The starting design is an antibody Fv set against the DUF6970 domain-containing protein from Dokdonella sp., with its heavy-chain loops making most of the contacts and the third light-chain loop alongside. The structures and outcomes are all computational, with binding effects predicted by scoring computed models of the interface rather than measured.

Target: MKPAMTLATLFAAILAGPSACATNRPMQAEWVAQMIARFEAEPVANPPRRILRYRYRDQFVYYVPPSCCDQPSTLYDAKGKVLCAPDGGLTGRGDGRCTDFREKRSNESLVWSDVRKR

Starting design: VH: QVQLVQSGAEVKKPGSSVKVSCKASGYTFFYYFFHWVRQAPGQGLEWMGWIQQFFGAIQYNEKFKGRVTITADKSTSTAYMELSSLRSEDTAVYYCAREYKGSLYWGQGTTVTVSS VL: DIQMTQSPSSLSASVGDRVTITCKASQNIYNRLAWYQQKPGKAPKSLISSASNLQSGVPSRFSGSGSGTDFTLTISSLQPEDFATYFCQQSYFPPLTFGQGTKVEIK

Backbone model:
């Protein structure tokens, strides 16, 4: 039985919606909230910024796709440490540290997307 | 028009450190990899590493790992490369470079001379 | 690391000559190759990206071809301002690596 999955899922769903607190974001780690605030301090990107979560290499990871064609992506561990750039950049293959990310990732979920109109 | 303007030439003693700066005018964001490459006298080009400042992605050539530190300051549009424990073979011209249209576009270079 | 080997290491040619420089990668790099020109005391200047894409402001006498492991830079009619050292660079996989250079001298 995996009781931790049930509790974590409930907290994410419950905390995402109801509060009239200072933000409309779902409850998340402090470093993720800080990153979202940094994005919201910039003009809305085209396409809009987003943060995705996956399982990869036996851990949860956070993926930030590029906002434009030649920029690298970034992958973080759950503590906010940069693991790699899995794609994009000059190489088209990011930094070469996570070339199997697309093949080996699973359990995709949206953490946040920028919903501002430009 | 984007220009990369680097700090001036330096003469250093072995065992010390050098920090080279590169100011990127006309460049609005550090969302791209920003590179450092060096060239010893009469030698080829050697990639040292890169930084993507906004997300904090950094990678070093293993040859320099432990001695090189690459940083950037978005508020001044300036990147930095610091090389520690200098040796005479670190005498080189150090270039910053930005990515554009599938290629590298380079600063003017900073000559670093390491001599006793 | 991906090794980039240029040929020749140097050459002498006359104004108007067709000049060909080759670059061989130690593994398949697809089209992830750039060419640079460097004059004495100057930073490298981008000529070609993605094996064949001419950069803005570069004269049309410069061209690039090849894919996989074998690449060529061609100057169709050498001009006095073209004497320089030319480098290839792979941008397929870090560490990014350069060929050792080809020095082109005008007779």
């Amino acid at each position: 039985m995996k009781p931790a999955m049930t509790l974590a899922t409930l907290f994410a769903a419950i905390l995402a919606g109801p509060s009239a607190c200072a933000t409309n974001r779902p409850m998340q780690a402090e470093w993720v909230a800080q990153m979202i605030a940094r994005f919201e301090a910039e003009p809305v990107a085209n396409p809009p910024r987003r943060i995705l979560r996956y399982r990869y290499r036996d851990q949860f990871v956070y993926y930030v796709p590029p906002s434009c064609c030649d920029q690298p992506s970034t992958l973080y561990d759950a503590k906010g440490k940069v693991l790699c750039a899995p794609d994009g950049g000059l190489t088209g293959r990011g930094d070469g540290r996570c070339t199997d990310f697309r093949e080996k990732r699973s359990n995709e979920s949206l953490v946040w997307s920028d919903v501002r109109k430009r | 028009q984007v220009q990369l303007v680097q700090s001036g030439a330096e003469v250093k003693k072995p065992g010390s450190s050098v920090k080279v700066s590169c100011k990127a005018s006309g460049y609005t964001f550090f969302y791209y990899f920003f590179h450092w490459v060096r060239q010893a006298p009469g030698q080829g080009l050697e990639w040292m590493g890169w930084i993507q400042q906004f997300f904090g992605a950094i990678q070093y050539n293993e040859k320099f790992k432990g001695r090189v530190t690459i940083t950037a300051d978005k508020s001044t549009s300036t990147a930095y490369m610091e090389l520690s424990s200098l040796r005479s073979e670190d005498t080189a011209v150090y270039y910053c470079a930005r990515e554009y249209k599938g290629s590298l576009y380079w600063g003017q270079g900073t000559t670093v001379t390491v001599s006793s | 690391d991906i090794q980039m080997t240029q040929s020749p290491s140097s050459l002498s040619a006359s104004v108007g000559d067709r000049v060909t420089i080759t670059c061989k990668a130690s593994q398949n790099i697809y089209n992830r190759l750039a060419w640079y020109q460097q004059k004495p005391g100057k930073a490298p200047k981008s000529l070609i990206s993605s094996a064949s894409n001419l950069q803005s402001g570069v004269p049309s006498r410069f061209s690039g071809s090849g894919s996989g492991t074998d690449f060529t830079l061609t100057i169709s009619s050498l001009q006095p301002e073209d004497f320089a050292t030319y480098f290839c660079q792979q941008s397929y996989f870090p560490p990014l690596t350069f060929g050792q250079g080809t020095k082109v001298e005008i007779k």

Numbering runs sequentially along each chain, not by an antibody scheme. The first heavy-chain loop covers target Asp70 to Pro72, and the second reaches target Phe39 and Tyr76. Both chains meet the target loop running from Gly89 to Arg97.

The first trial is light-chain Pro94→Asp, where the proline rests against target Asp95. The calculation strongly disfavors it. No reliable pose emerges, but the change would put two carboxylates together and loosen a rigid backbone, and either could hurt.

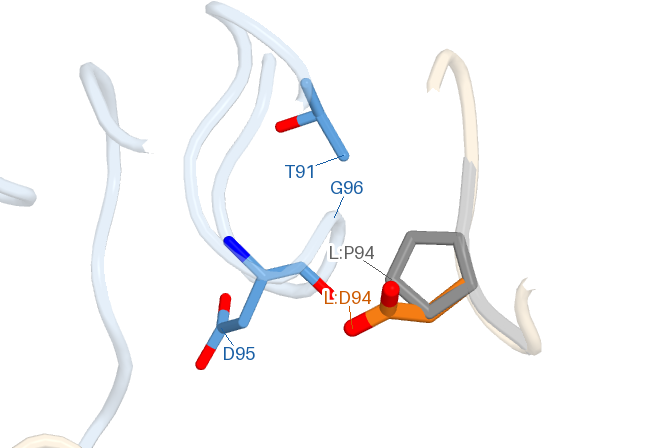
Light-chain Pro94→Asp overlaid on the parent's pose near target Thr91, Asp95 and Gly96, with the old side chain gray, the new one orange and target residues blue. Each close-up shows one of several predicted models, with close polar atoms joined by dashes; the discussion ignores those that don't recur across predictions.

Heavy-chain His35→Arg replaces a residue that only grazes target Leu90. It underperforms badly in silico. The model cannot place the variant with confidence; a long, charged side chain probably fits poorly beside that leucine.

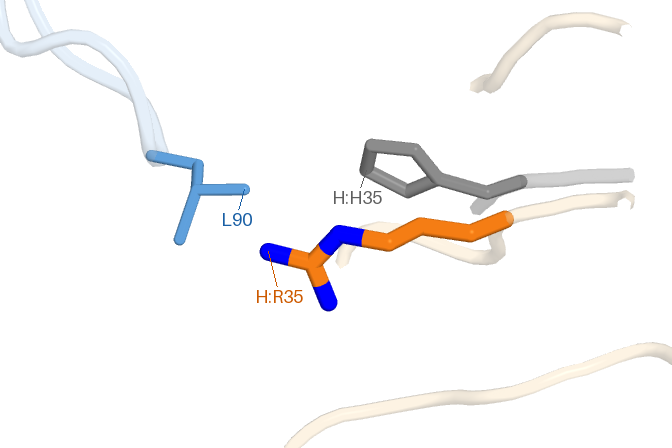
Heavy-chain His35→Arg overlaid on the parent's pose beside target Leu90.

Next is heavy-chain Glu99→Tyr. The glutamate lies against target Leu90 and hydrogen-bonds to its backbone. The variant is far inferior by the score and has no dependable pose. A bulky ring is unlikely to reproduce the carboxylate's bond in the same space.

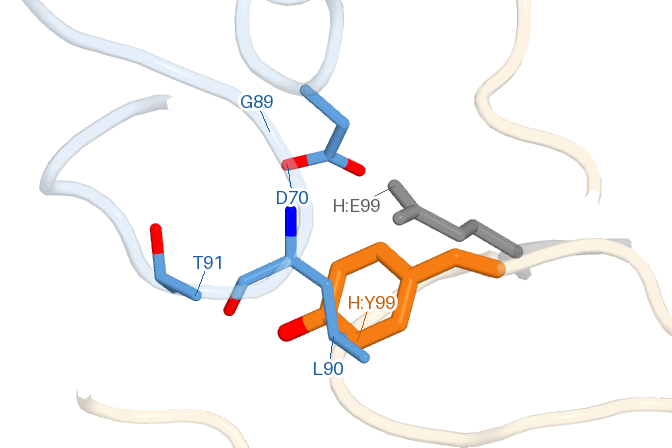
Heavy-chain Glu99→Tyr overlaid on the parent's pose among target Asp70, Gly89, Leu90 and Thr91.

Light-chain Tyr92→Gly removes a ring that lies against target Arg93. Binding is predicted to be much weaker. With no trustworthy pose to inspect, lost packing and a floppier loop are both plausible causes.

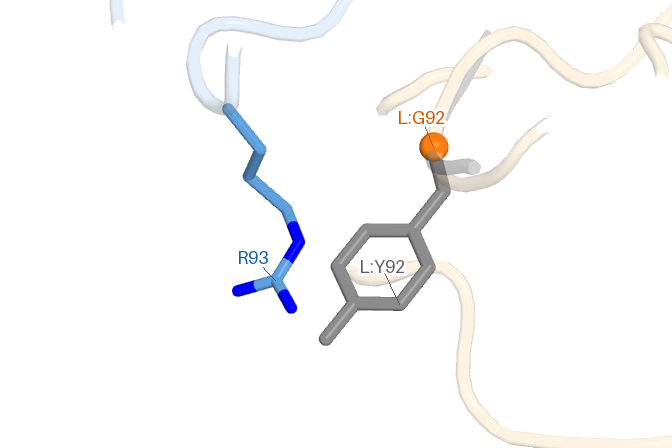
Light-chain Tyr92→Gly overlaid on the parent's pose beside target Arg93.

One trial combines heavy-chain Phe29→Tyr, Tyr32→Lys, His35→Tyr and Phe55→Gln. Phe29 has no steady contact, Tyr32 covers target Asp70 and Gln71, and His35 brushes target Leu90. Phe55 touches target Phe39, Val64, Thr74 and Tyr76, bonding to the last through backbone. The set is heavily disfavored by the calculation. Its pose is uncertain, and no single change can be blamed.

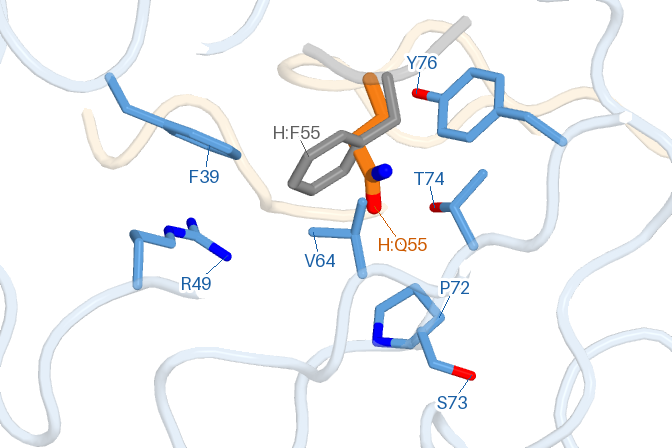
Heavy-chain Phe55→Gln overlaid on the parent's pose near target Phe39, Val64, Thr74 and Tyr76.

Heavy-chain Phe55→Thr, on its own, takes the ring off that same patch. It outperforms the starting design in silico and becomes the parent. Thr55 sits somewhere new, against target Val82, with hydrogen bonds to target Arg97, one through backbone. Around it, heavy-chain Trp50 moves from target Gly94 to Thr91, heavy-chain Phe54 meets target Thr74, and heavy-chain Ala57 meets target Asp95. Heavy-chain Gln52 leaves target Pro72, and Phe54's backbone bond to target Arg38 goes. A small, polar side chain apparently lets the loop settle differently.

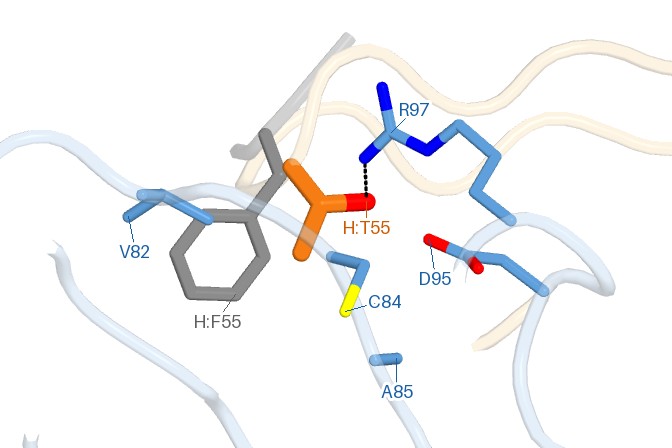
Heavy-chain Phe55→Thr, with the old binder overlaid on the new pose, near target Val82, Cys84, Ala85, Asp95 and Arg97.

Heavy-chain Ala57→Gly deletes the methyl group touching target Asp95. The score is essentially unchanged, so the parent stays. Glycine only skims target Asp95 and Arg97, while heavy-chain Tyr32 gains a hydrogen bond to target Gln71 and heavy-chain Gln52 and Thr55 reach target Pro72. These small shifts may cancel out.

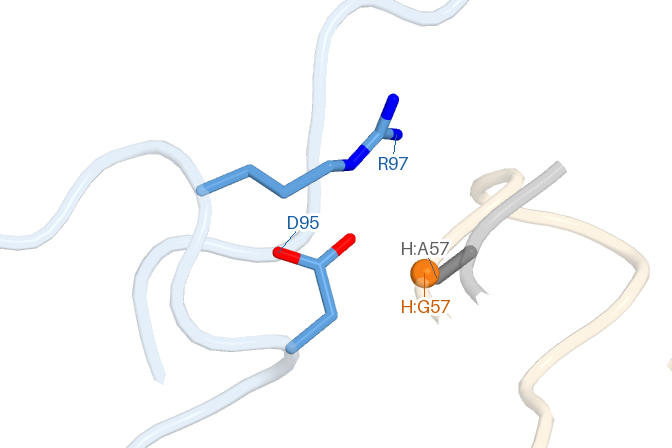
Heavy-chain Ala57→Gly beside target Asp95 and Arg97.

With heavy-chain Trp50→Arg, the residue replaced is the one lying on target Thr91. This variant is predicted to bind far more weakly. The arginine hydrogen-bonds to the backbone of target Gly94, but the Thr91 contact goes and heavy-chain Phe33 loses target Gly89. One polar bond seems a poor substitute for a broad ring.

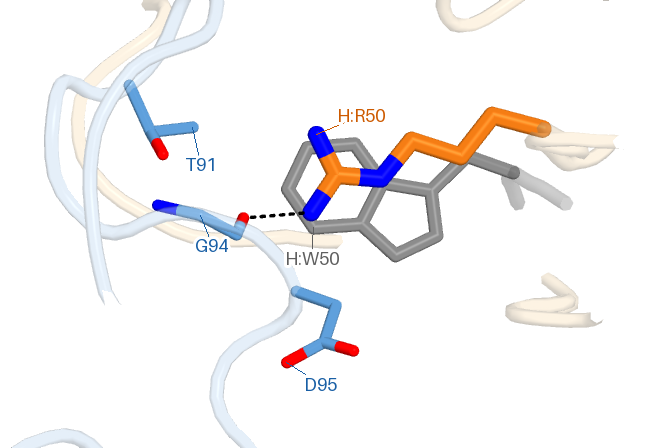
Heavy-chain Trp50→Arg near target Thr91, Gly94 and Asp95.

Heavy-chain Phe54→Tyr and Gly102→Arg come together with light-chain Ser91→Lys and Tyr92→Glu. In that order, the old residues touch target Thr74, bond through backbone to target Asp70, rest on target Leu90, and graze target Thr91 and Arg93. By the score, the combination is markedly inferior. Yet Tyr54 adds a hydrogen bond to target Tyr76, Arg102 adds packing on target Asp70, and Glu92 forms a salt bridge with target Arg93. Lys91 stays on target Leu90, while light-chain Arg32 loses its bond to that leucine's backbone and light-chain Phe93 leaves target Arg93. Charge beside the leucine may be costly, though the changes cannot be separated.

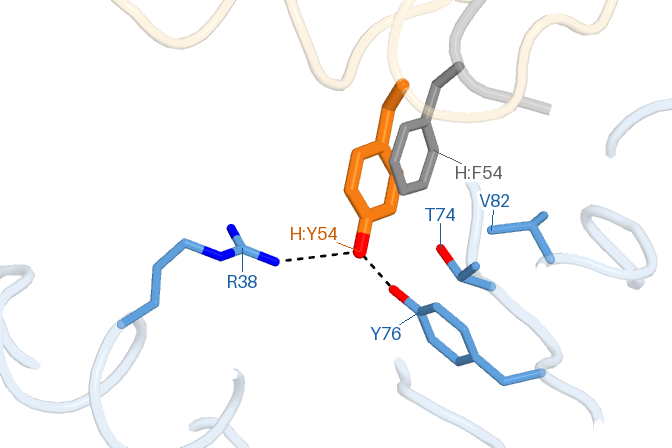
Heavy-chain Phe54→Tyr near target Arg38, Thr74, Tyr76 and Val82.

Heavy-chain Tyr31→Arg alters a residue resting on target Gln71. The calculation favors it, and it is carried forward. Arginine lies against the same glutamine, so the contacts do not explain the gain.

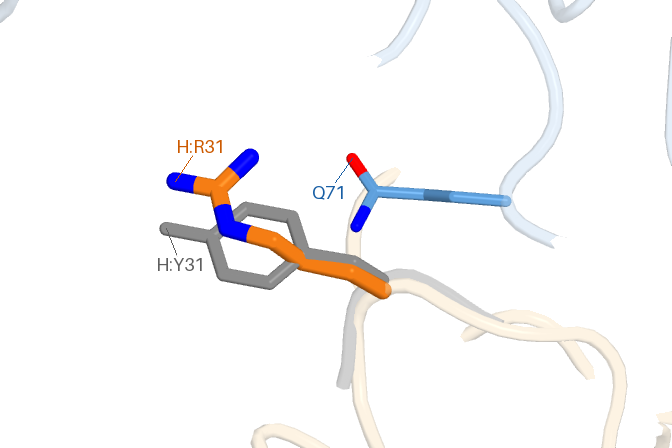
Heavy-chain Tyr31→Arg beside target Gln71.

The next trial joins heavy-chain Phe30→Glu and Gly56→Ala with light-chain Arg32→Lys. Phe30 has no stable contact, Gly56 brushes target Arg97, and Arg32 hydrogen-bonds to the backbone of target Leu90 and Thr91. Predicted binding is tighter, and all three enter the parent. Glu30 and Ala56 engage no more than their predecessors, and Lys32 only skims target Leu90 to Gly92. Heavy-chain Thr55 loses one bond to target Arg97 but gains packing on target Cys84 and Ala85, and heavy-chain Gln52 returns to target Pro72. The benefit may come from that reseating, with no one change clearly responsible.

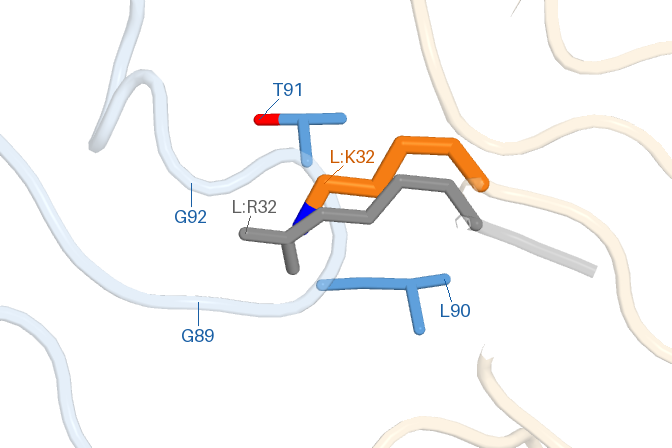
Light-chain Arg32→Lys near target Gly89, Leu90, Thr91 and Gly92.

Heavy-chain Tyr32→Gln replaces a ring that covers target Asp70 and Gln71 and hydrogen-bonds to the latter. In silico it underperforms by a wide margin. The glutamine holds no steady contact, and heavy-chain Arg31 and Gln52 lose target Gln71 and Pro72, respectively. The ring probably steadies this whole edge.

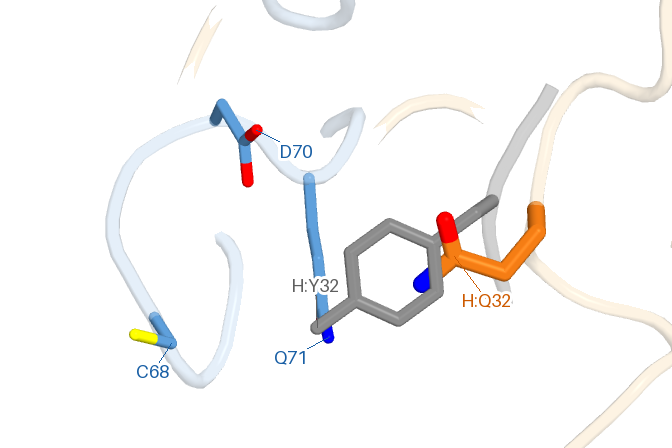
Heavy-chain Tyr32→Gln near target Cys68, Asp70 and Gln71.

Light-chain Ser91→Arg changes a small residue sitting against target Leu90. It is sharply disfavored by the calculation. No convincing pose results, but together with the earlier lysine-containing variant, it suggests that long, positive side chains do not suit this spot.

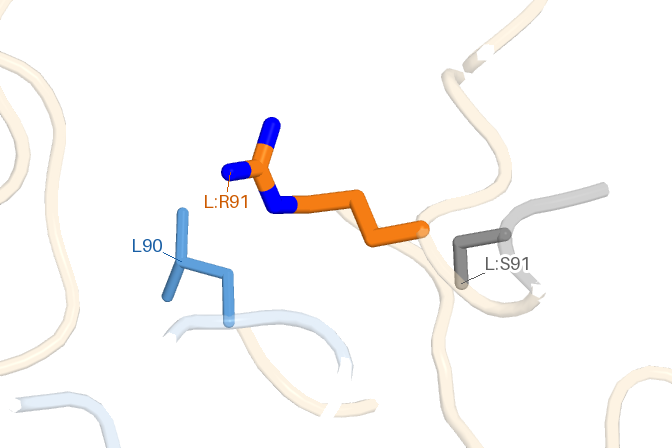
Light-chain Ser91→Arg beside target Leu90.

Another trial pairs heavy-chain Phe54→Ile and Tyr100→His with light-chain Ser91→Thr and Phe93→Ile. Phe54 now lies on target Thr74, Tyr76 and Val82, Tyr100 grazes target Asp70, Ser91 meets target Leu90, and Phe93 meets target Arg93. The set is superior by the score and becomes the parent. Ile54 makes only glancing contact, and the other three keep their partners, though light-chain Tyr92 loses a backbone bond to target Arg93. Heavy-chain Arg31 gains a salt bridge with target Glu42, trading an unwelcome closeness to target Arg38 for one to target Arg49. That bridge may help, but the credit belongs to the group.

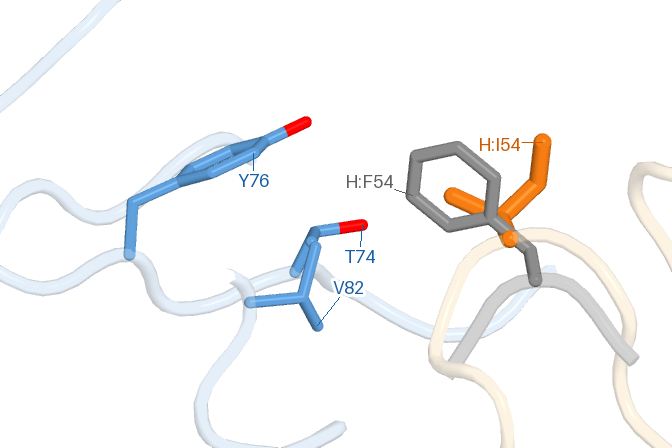
Heavy-chain Phe54→Ile near target Thr74, Tyr76 and Val82.

Light-chain Lys32→Ile swaps a residue in slight contact with target Leu90, Thr91 and Gly92. Predicted binding is about the same, and lysine is kept. Isoleucine also just brushes target Leu90 and Thr91, so this position seems to contribute little.

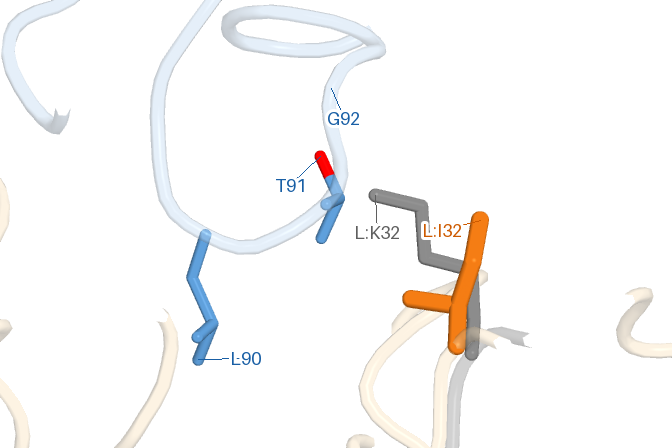
Light-chain Lys32→Ile near target Leu90, Thr91 and Gly92.

Heavy-chain Phe33→Tyr adds a hydroxyl to a ring nestled among target Pro72, Gly89, Gly94 and Asp95. The result is much inferior by the score. Tyrosine keeps only the first two contacts, and heavy-chain Thr55 shifts toward target Pro72, losing target Val82 and Cys84 and its hydrogen bond to target Asp95. The pocket probably lacks room for even one extra oxygen.

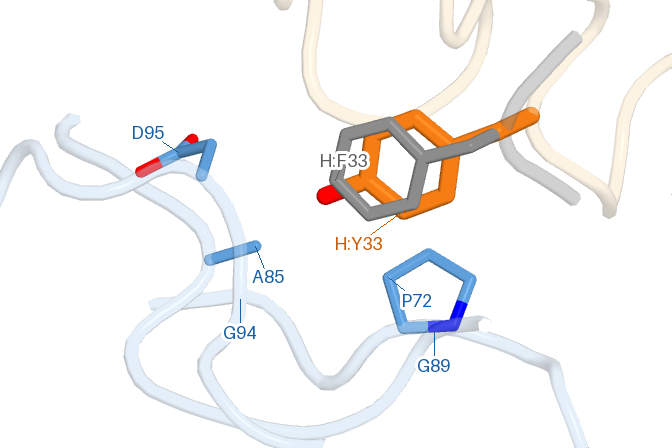
Heavy-chain Phe33→Tyr among target Pro72, Ala85, Gly89, Gly94 and Asp95.

Heavy-chain Phe33→Ile, Thr55→Ala and Gly102→Leu are tried together. Phe33 fills that pocket, Thr55 rests on target Val82, Cys84 and Ala85 while bonding to target Asp95 and Arg97, and Gly102 bonds through backbone to target Asp70. The trio underperforms severely in silico. Ile33 reaches only target Pro72, and Ala55 keeps only the backbone bond to target Arg97. Leu102 trades its bond for contact with target Leu90, heavy-chain Tyr32 slips off target Asp70, and heavy-chain Arg31 nears the like-charged target Arg38. Any of these could contribute.

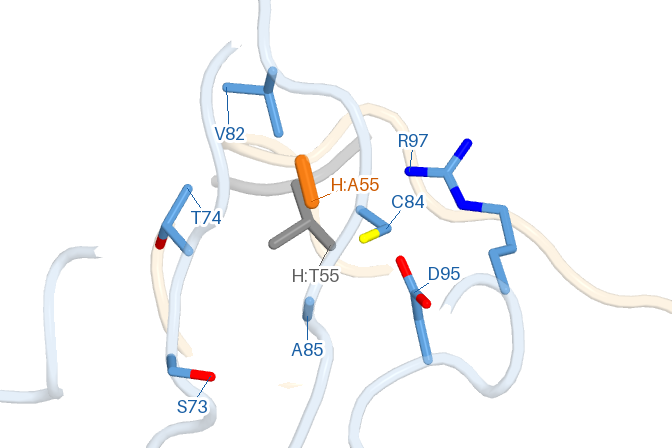
Heavy-chain Thr55→Ala near target Val82, Cys84, Ala85, Asp95 and Arg97.

The best design overall carries heavy-chain Phe30→Glu, Tyr31→Arg, Phe54→Ile, Phe55→Thr, Gly56→Ala and Tyr100→His, plus light-chain Arg32→Lys, Ser91→Thr and Phe93→Ile. It is predicted to bind much more tightly than the starting design, and its interface is modelled with confidence.

Final design: VH: QVQLVQSGAEVKKPGSSVKVSCKASGYTFERYFFHWVRQAPGQGLEWMGWIQQITAAIQYNEKFKGRVTITADKSTSTAYMELSSLRSEDTAVYYCAREHKGSLYWGQGTTVTVSS VL: DIQMTQSPSSLSASVGDRVTITCKASQNIYNKLAWYQQKPGKAPKSLISSASNLQSGVPSRFSGSGSGTDFTLTISSLQPEDFATYFCQQTYIPPLTFGQGTKVEIK

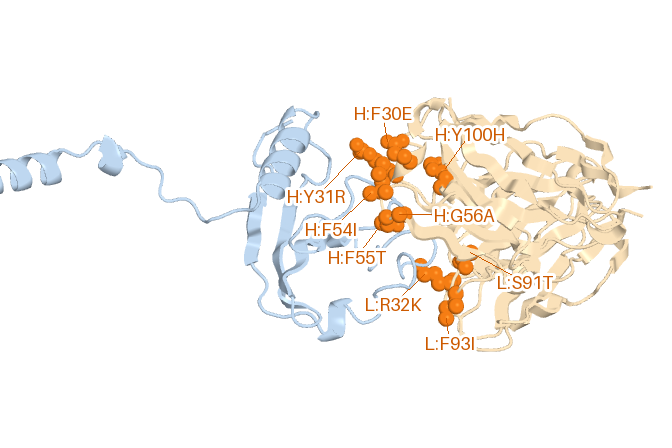
The whole final complex, with the target pale blue, the binder pale orange and the side chains that differ from the start as orange spheres.

For this target, the predictions favor aromatic residues at three heavy-chain positions: Tyr32 over target Asp70 and Gln71, Phe33 between target Pro72 and the Gly89 to Asp95 loop, and Trp50 on target Thr91. They prefer a small threonine at heavy-chain 55, packing on target Val82, Cys84 and Ala85 and bonding to target Asp95 and Arg97, and an arginine at heavy-chain 31, within reach of target Gln71 and Glu42. In the models, target Leu90 is best served by heavy-chain Glu99 bonding to its backbone, with heavy-chain Leu104 and a small light-chain residue 91 against it. Light-chain Tyr92 beside target Arg93 and light-chain Pro94 look worth keeping, while light-chain 32 and heavy-chain 57 show some tolerance.

The calculations argue against long, positive side chains at heavy-chain 35 or light-chain 91, a hydroxyl on heavy-chain Phe33, an acid at light-chain 94 near target Asp95, and giving up the central rings for flexible polar side chains.